The target is elongation factor 1-beta from Halobacteria, possibly just one domain of it: MAITDTDTEQTTTTVTAVLAVRIPDSAGDDLATDAECRLGRIEGVRAVTIDGLRDLEPRFTATLVTVAVTIESGAAVEDLREGLSDAVCVDTVDRLVANG

The starting binder is a nanobody, numbered sequentially along its chain: QVQLQESGGGLVQAGGSLRLSCAASGNTSSIYATGWYRQAPGKERELVASIKSDGSTKYADSVKGRFTISRDNAKNTVYLQMNSLKPEDTAVYYCAAYAMRRLPGGYRPFTLSIYWGQGTQVTVSS

A model of the two together, with the target as the first chain:
Amino acid sequence: MAITDTDTEQTTTTVTAVLAVRIPDSAGDDLATDAECRLGRIEGVRAVTIDGLRDLEPRFTATLVTVAVTIESGAAVEDLREGLSDAVCVDTVDRLVANG
Amino acid sequence: QVQLQESGGGLVQAGGSLRLSCAASGNTSSIYATGWYRQAPGKERELVASIKSDGSTKYADSVKGRFTISRDNAKNTVYLQMNSLKPEDTAVYYCAAYAMRRLPGGYRPFTLSIYWGQGTQVTVSS
Repeated sequence: MAITDTDTEQTTTTVTAVLAVRIPDSAGDDLATDAECRLGRIEGVRAVTIDGLRDLEPRFTATLVTVAVTIESGAAVEDLREGLSDAVCVDTVDRLVANG
Repeated sequence: QVQLQESGGGLVQAGGSLRLSCAASGNTSSIYATGWYRQAPGKERELVASIKSDGSTKYADSVKGRFTISRDNAKNTVYLQMNSLKPEDTAVYYCAAYAMRRLPGGYRPFTLSIYWGQGTQVTVSS
């Protein structure tokens, strides 16, 4: 009997949100790729997909990139909200909604 | 690709005015925001002013009330009007364009790139 990863994904919660992400000016050429990488390191995030750009605001030493995202997480929604809100790279967490 | 050409720098007396221009060419419809930055010798490059495609603007505290950023869409040119100039405004001024391009059918629906001009020197004498 083989153990498959399919059972793990069935327990994963899909969450959508609008996140303002701080990208330092020394970052690479693609700010969206940088944002995805930073978000992927956050506790509770198993996978992140950036669905669209909502805003971009140049700042003094960083650029604030506001993105719509889909997050796959095994954490409860409130634990994920806390993890996102505590992340240094995340300025704001809006419209965080579990899908299903 | 976006190419940026700055102009309008020079030497001016304290209290004087200059207008910098940032003319964009290439895929200018992809530009989401344009910023003016400056860098004085021995200092970090800092944002001075920015303007987004929706017309909204932002300014560094040190220049509020003295500098105005504006855009002429017909000419694909962003301006920085600098009034009441002070010696501490002396720096190389750079424009930067933030370009967003959609990517059909890919994992990521867009790219977000920064393009820089070559810089123009502003020197304010006391």

The site on the target spans a helix (Leu31 to Glu36), strands that include Leu53, Leu56, Pro58 and Thr63, and neighbouring loops. It mixes hydrophobic side chains with acidic ones such as Asp30, Asp55 and Glu57. All structures and binding effects here come from evaluating modelled interfaces, not from measurement. Each round mutates the nanobody's parent sequence, the best design so far, and is compared with it.

## Round 1

Tyr98 in CDR3 packs against target Leu31, Leu56, Pro58 and Thr63, hydrogen-bonding to the last. Pro109 rests on target Asp51, and Thr111 grazes Asp30. What does Tyr98Met/Pro109Val/Thr111Asn do?

Prediction: The variant binds worse. Asn111 packs on Asp30, but Val109 only brushes target Ile50, and Met98 keeps just Leu56 and Pro58. A flexible chain may fill this pocket less well than a ring.

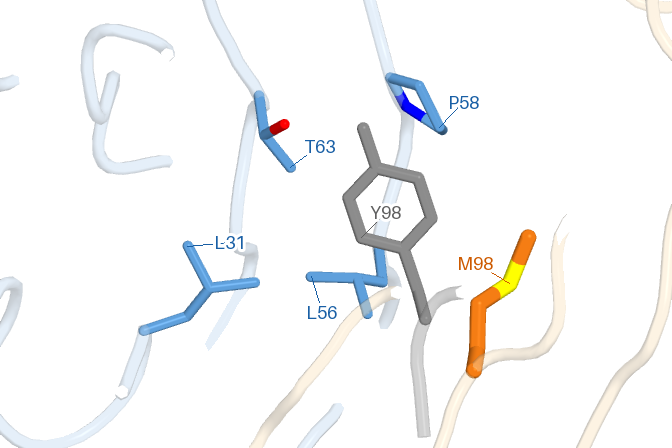
Tyr98Met beside target Leu31, Leu56, Pro58 and Thr63, with the old side chain gray, the new one orange and the target blue. In every panel, a dashed line is a polar contact in that particular model; the description keeps to bonds found in a majority of the models.

## Round 2

Leu112 in CDR3 lies against target Leu31, Leu53, Leu56 and Val65, while its backbone hydrogen-bonds to Asp30 and Leu31. Ser50 in CDR2 meets target Pro58, and Ser113 skims Asp29. How does Ser50Phe/Leu112Trp/Ser113Arg fare?

Prediction: Binding is far less likely. The model cannot place the nanobody reliably, perhaps because the larger side chains crowd the interface.

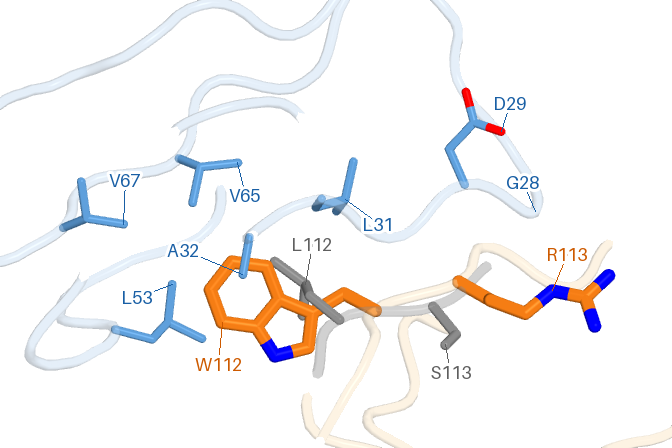
Leu112Trp and Ser113Arg near target Asp29, Leu31, Leu53 and Val65.

## Round 3

Lys58 in CDR2 forms a salt bridge with target Glu57, close to the like-charged Arg59. Tyr98 hydrogen-bonds to target Thr63. What comes of Lys58Arg/Tyr98Phe?

Prediction: The pair is beneficial and enters the parent sequence. Arg58 keeps the bridge and adds packing on Arg59. Phe98 loses the hydrogen bond but keeps every packing partner, suggesting that the ring matters more than the hydroxyl. Either mutation could explain the gain.

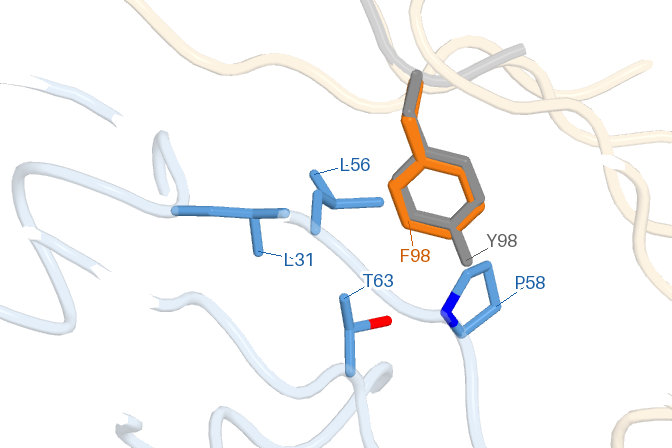
Tyr98Phe among target Leu31, Leu56, Pro58 and Thr63.

## Round 4

Arg58 contacts target Glu57 and Arg59, while Ile114 in CDR3 leans on target Leu31. Does Arg58Lys/Ile114Trp help or hurt?

Prediction: It is very harmful. Trp114 reaches target Asp25 and Asp29, but Lys58 drops the Arg59 packing, and the nanobody's Arg108 loses its salt bridge to target Asp30. The bulky ring may disturb how CDR3 sits.

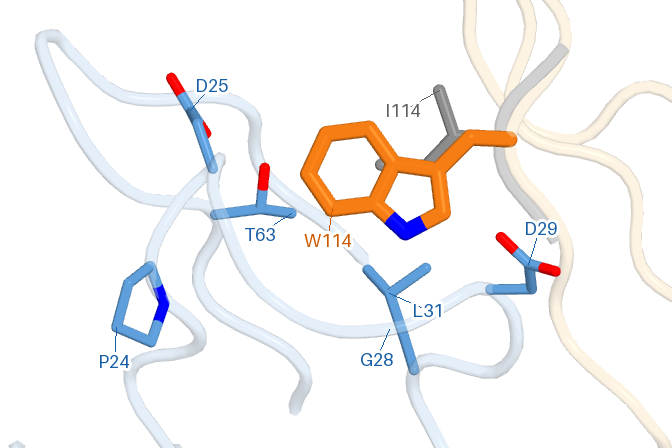
Ile114Trp near target Asp25, Asp29 and Leu31.

## Round 5

Tyr32 in CDR1 packs on target Leu53 and Leu56 and hydrogen-bonds to Asp55. Arg58 pairs with target Glu57, and Thr111 hardly reaches Asp30. What follows from Tyr32Phe/Arg58Lys/Thr111His?

Prediction: The effect is strongly negative. His111 gains a hydrogen bond to Asp30, but Phe32 retains only Leu53, Lys58 keeps its bridge with less packing, and the nanobody's Leu112 leaves target Val65. The lost packing may outweigh the new bond.

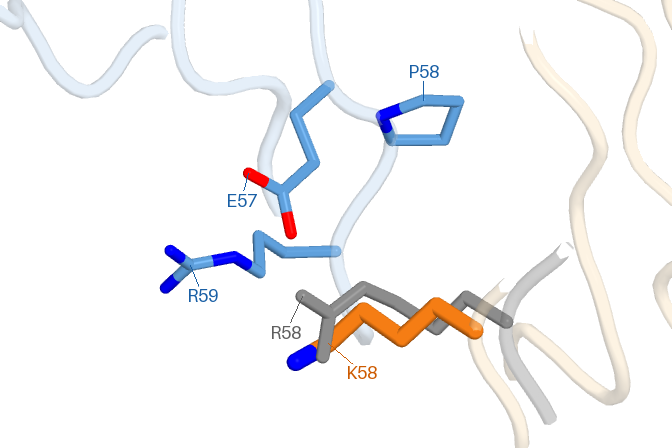
Arg58Lys beside target Glu57, Pro58 and Arg59.

## Round 6

Phe110 in CDR3 nestles among target Ala32, Ile50, Gly52 and Leu53. Ser50 touches target Pro58, and Ile114 touches Leu31. How does Ser50Trp/Phe110Asn/Ile114Lys compare?

Prediction: It binds much worse. Trp50 adds target Leu56, and Lys114 trades Leu31 for hydrogen bonds to the target backbone, but Asn110 makes no lasting contact. A small amide probably cannot cover that nonpolar patch.

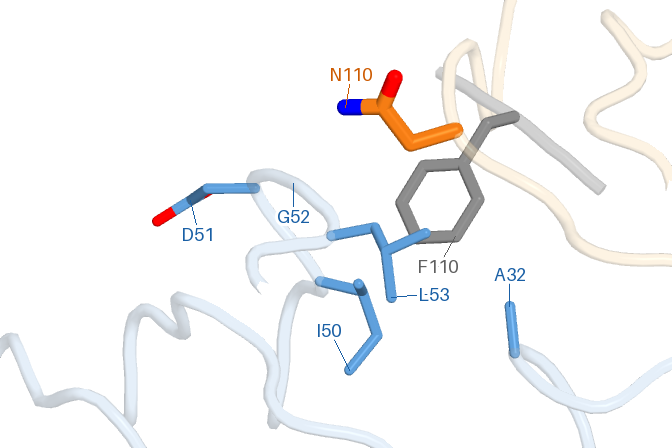
Phe110Asn by target Ala32, Ile50, Gly52 and Leu53.

## Round 7

Thr111 sits at the edge of target Asp30, and Leu112 joins the hydrophobic cluster around target Leu31. What is the effect of Thr111Asn/Leu112Ile?

Prediction: It is deleterious. Asn111 hydrogen-bonds to Asp30, but Ile112 loses its own backbone bond to that residue and its contact with target Val65. Branching next to the backbone may fit poorly here.

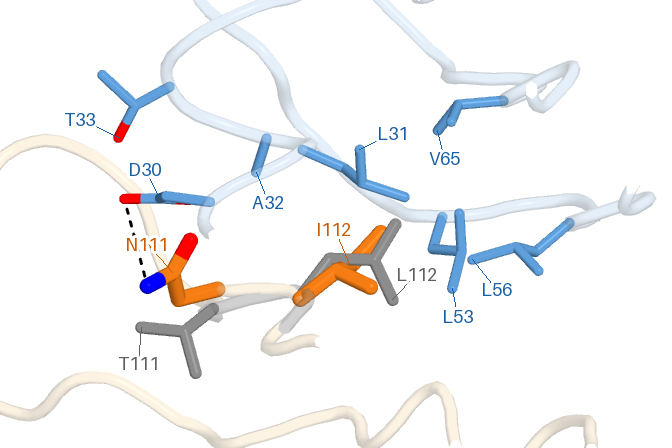
Leu112Ile and Thr111Asn near target Asp30, Leu31 and Val65.

## Round 8

Phe98 and Ile114 both pack on target Leu31, with Phe98 also covering Leu56, Pro58 and Thr63. Thr111 brushes target Asp30. What happens with Phe98Gly/Thr111Ser/Ile114Gly?

Prediction: The variant is much less likely to bind, and no dependable binding position emerges. The glycines remove hydrophobic surface and probably loosen CDR3.

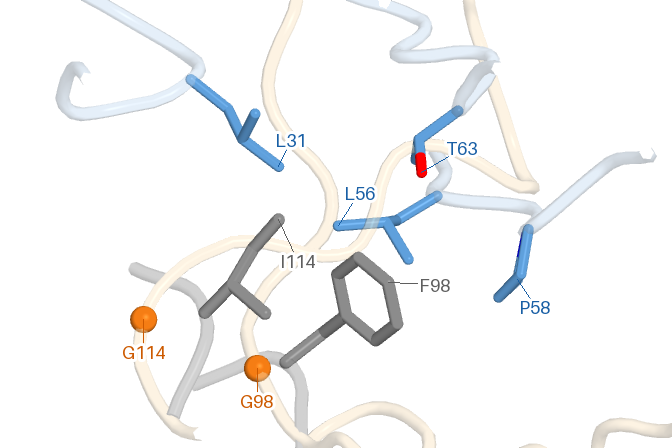
Phe98Gly and Ile114Gly, laid onto the parent's pose, near target Leu31, Leu56, Pro58 and Thr63.

## Round 9

In CDR2, Ser50 rests on target Pro58 and Arg58 bridges to Glu57. Is Ser50Asn/Arg58Trp better or worse?

Prediction: It binds worse. Asn50 keeps Pro58, while Trp58 gives up Glu57 and only skims target Arg59. A big ring may be ill-suited to this charged spot, though Asn50 could share the blame.

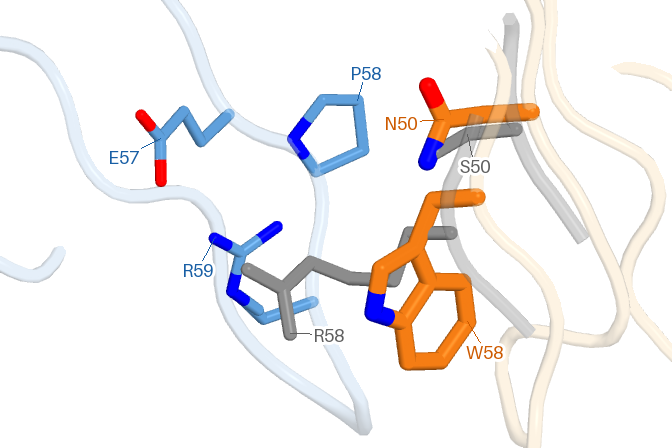
Arg58Trp and Ser50Asn beside target Glu57, Pro58 and Arg59.

## Round 10

Ala33 in CDR1 scarcely reaches target Leu56 and Pro58, and Ser113 scarcely reaches Asp30. What does Ala33Ile/Ser113Lys bring?

Prediction: The effect is positive, and both mutations carry forward. Ile33 packs on Leu56 and Pro58, plausibly filling a gap, while Lys113 puts a positive charge near Asp30 with little contact. The nanobody's Lys52 gains a hydrogen bond to the backbone of target Leu56, although some neighbouring packing is lost.

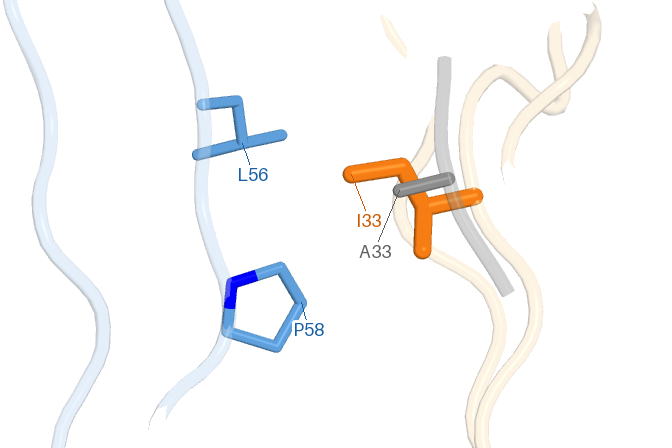
Ala33Ile against target Leu56 and Pro58.

## Round 11

Ile33 now packs on target Leu56 and Pro58, and Thr111 still grazes Asp30. How does Ile33Met/Thr111Asn do?

Prediction: It is harmful. Both new residues keep the same partners, but the nanobody's Phe98 loses target Pro58 and its Lys52 loses the salt bridge to target Glu57. The cost may lie in these shifted neighbours.

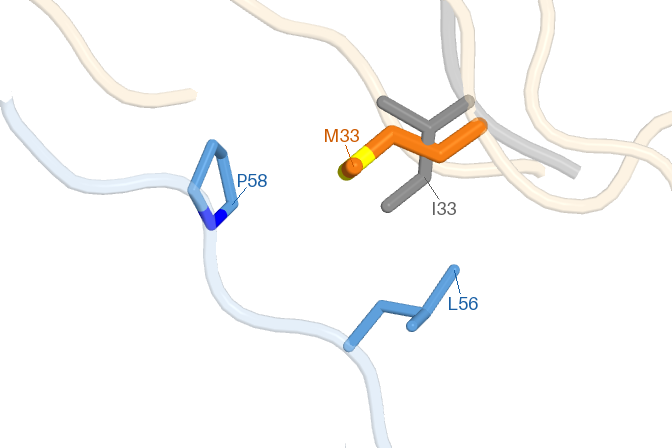
Ile33Met against target Leu56 and Pro58.

## Round 12

Tyr32 now packs only on target Leu56. In CDR3, Met100 lies on target Leu53, and Pro104 has no regular partner. What results from Tyr32Ile/Met100Leu/Pro104Arg?

Prediction: The variant binds better and becomes the parent sequence. Ile32 and Leu100 keep the same partners, Arg104 finds none, and the nanobody's Arg58 regains packing on target Arg59. These contacts do not clearly explain the gain.

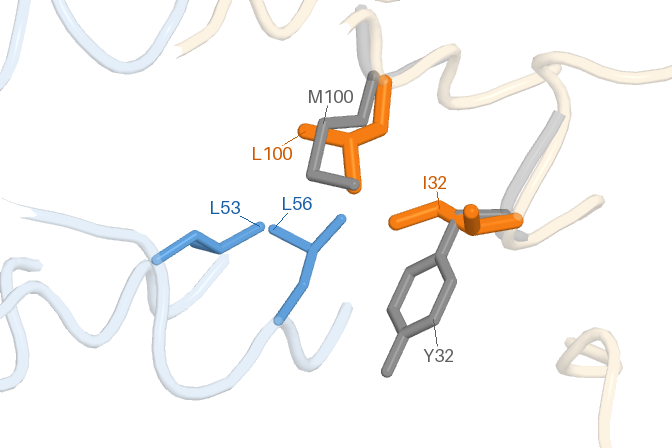
Tyr32Ile and Met100Leu beside target Leu53 and Leu56.

## Round 13

Phe110 covers target Ala32, Ile50, Gly52 and Leu53, and Ile114 meets Leu31. Where does Phe110Gln/Ile114Val lead?

Prediction: It is strongly deleterious. Val114 keeps Leu31 and adds a backbone bond to target Asp29, but Gln110 only brushes Gly52 and Leu53. As in round 6, a polar side chain seems a poor substitute for the ring.

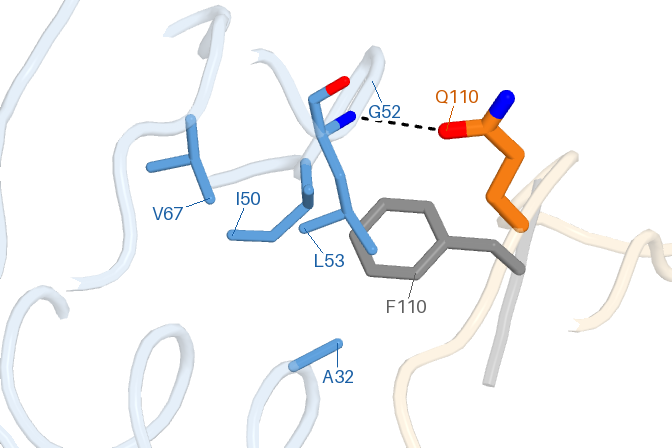
Phe110Gln near target Ala32, Ile50, Gly52 and Leu53.

## Round 14

In the current parent, Lys113 packs on target Asp30 and Ile114 on Leu31. What does Lys113Ser/Ile114Pro change?

Prediction: Binding is less likely. Ser113 hardly reaches Asp30. Pro114 contacts target Asp29 and Leu31, but the nanobody's Phe98 loses target Pro58 and Thr63. Proline may reshape the loop, and the missing charge could also count.

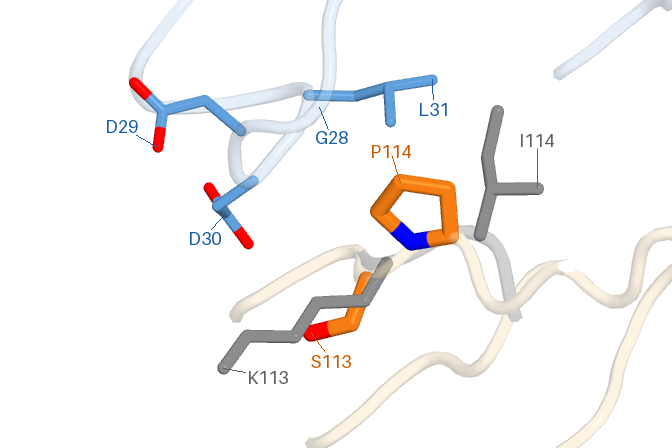
Ile114Pro and Lys113Ser near target Asp29, Asp30 and Leu31.

## Round 15

Lys52 in CDR2 forms salt bridges with target Asp55 and Glu57 and hydrogen-bonds to the Leu56 backbone. Ile114 rests on target Leu31. How does Lys52Tyr/Ile114Tyr fare?

Prediction: It binds far worse. Tyr114 gains hydrogen bonds to target Asp25 and Thr63, but Tyr52 makes only glancing contacts. Leaving the acidic pair without its lysine is a likely cost.

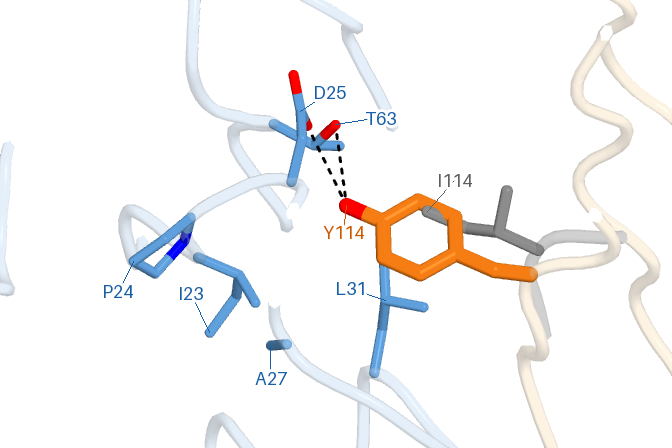
Ile114Tyr near target Asp25, Leu31 and Thr63.

## Round 16

Phe98 occupies the pocket between target Leu31 and Pro58, Pro109 lies on target Asp51, and Thr111 skims Asp30. What about Phe98Leu/Pro109Leu/Thr111Arg?

Prediction: The effect is strongly negative. The nanobody docks differently, with Leu98 grazing target Ile23, Val65 and Val67, Leu109 grazing Arg38 and Gly40, and Arg111 against Glu36. The aromatic ring and rigid proline may have helped hold the earlier arrangement.

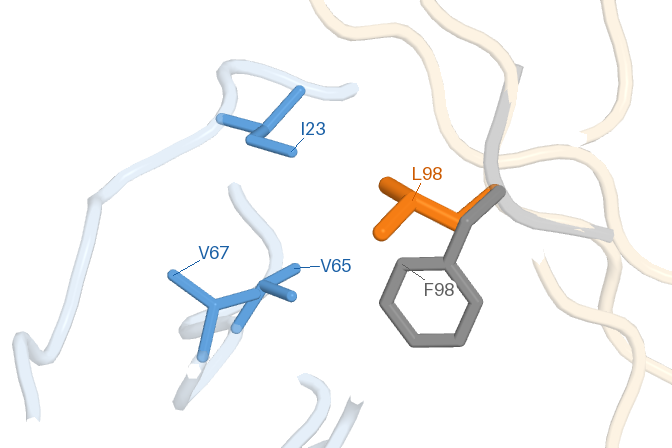
Phe98Leu, with the old binder laid onto the new pose, near target Ile23, Val65 and Val67.

## Round 17

Ile33 packs on target Leu56 and Pro58, Lys52 pairs with Asp55 and Glu57, and Leu100 touches Leu53. What comes of Ile33Ala/Lys52Leu/Leu100Ile?

Prediction: It is very harmful. The nanobody shifts, bringing Ala33 onto target Leu53 and Leu56 and Leu52 onto Arg54 and Asp55, while Ile100 loses contact. Without the salt bridges and the Pro58 packing, it probably slips out of register.

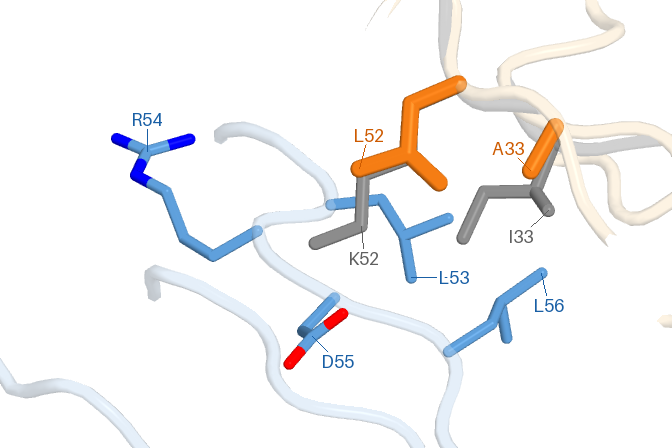
Lys52Leu and Ile33Ala, with the old binder laid onto the new pose, near target Leu53, Arg54, Asp55 and Leu56.

## Round 18

Arg58 bridges to target Glu57 and packs on Arg59, while Thr111 brushes Asp30. What does Arg58Ser/Thr111Ser do?

Prediction: It is about neutral, and the parent stays. Ser58 only grazes Glu57, and Ser111 hydrogen-bonds to Asp30. That bond, or relief from repulsion by Arg59, may offset the lost bridge.

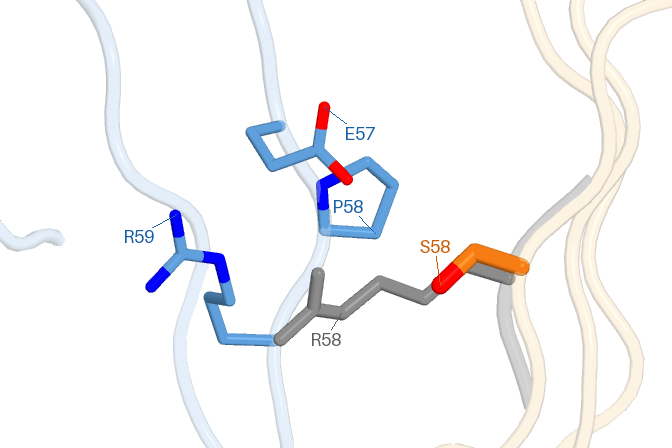
Arg58Ser beside target Glu57, Pro58 and Arg59.

## Round 19

Ile32, Phe98 and Leu112 all pack on target Leu56, and the latter two also meet Leu31. How does Ile32Val/Phe98Tyr/Leu112Phe compare?

Prediction: It is far less likely to bind. Val32 hardly reaches Leu56, Tyr98 hydrogen-bonds to target Thr63 but leaves both leucines, and Phe112 loses target Leu53. The hydrophobic cluster appears to loosen.

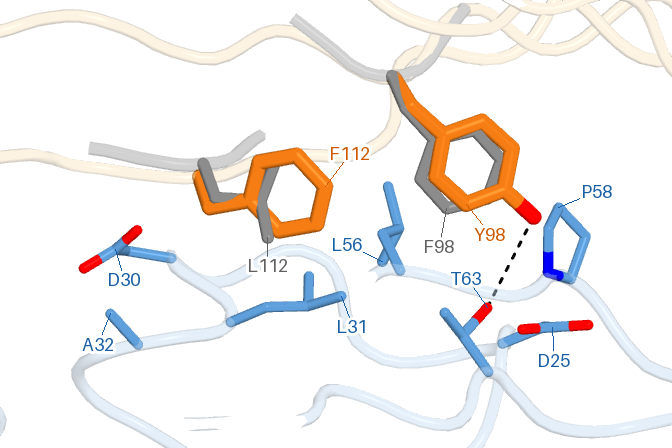
Leu112Phe and Phe98Tyr near target Leu31, Leu56, Pro58 and Thr63.

## What this target wants

The best design comes from round 12 and carries Tyr32Ile/Ala33Ile/Lys58Arg/Tyr98Phe/Met100Leu/Pro104Arg/Ser113Lys. It is predicted to bind far better than the start, through a confidently modelled interface: QVQLQESGGGLVQAGGSLRLSCAASGNTSSIIITGWYRQAPGKERELVASIKSDGSTRYADSVKGRFTISRDNAKNTVYLQMNSLKPEDTAVYYCAAFALRRLRGGYRPFTLKIYWGQGTQVTVSS

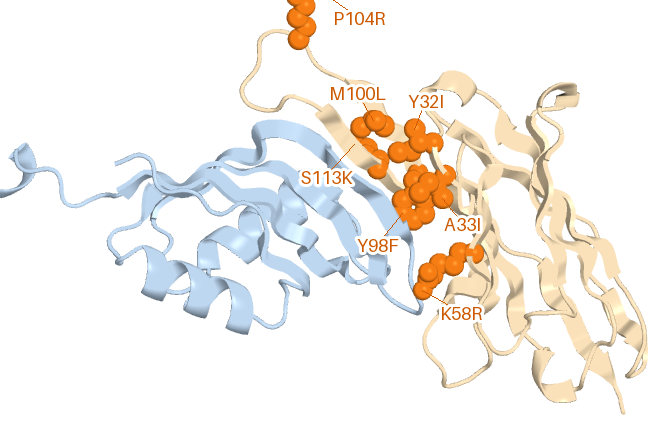
The final complex, with the target pale blue, the nanobody pale orange and side chains that differ from the start as orange spheres.

Since mutations always came in groups, preferences at single positions are inferences. The predictions favor closely fitted hydrophobic side chains over target Leu31, Leu53, Leu56 and Pro58: isoleucine at nanobody positions 32, 33 and 114, phenylalanine at 98, and leucine at 100 and 112. They also favor Phe110 on the patch around target Ile50 and Gly52, with Pro109 beside it.

Around this core, the modelled interface matches positive charges to the target's acids. The nanobody's Lys52 pairs with Asp55 and Glu57, its unmutated Arg108 pairs with Asp30 and Glu36, and its Lys113 lies against Asp30. The bridge from nanobody position 58 looks more dispensable.

The predictions argue against aromatic rings at nanobody positions 50, 112 and 114, polar replacements for Phe110, non-aromatic residues at 98 and loss of the charge at 52. Extra hydrogen bonds rarely appear to make up for lost packing.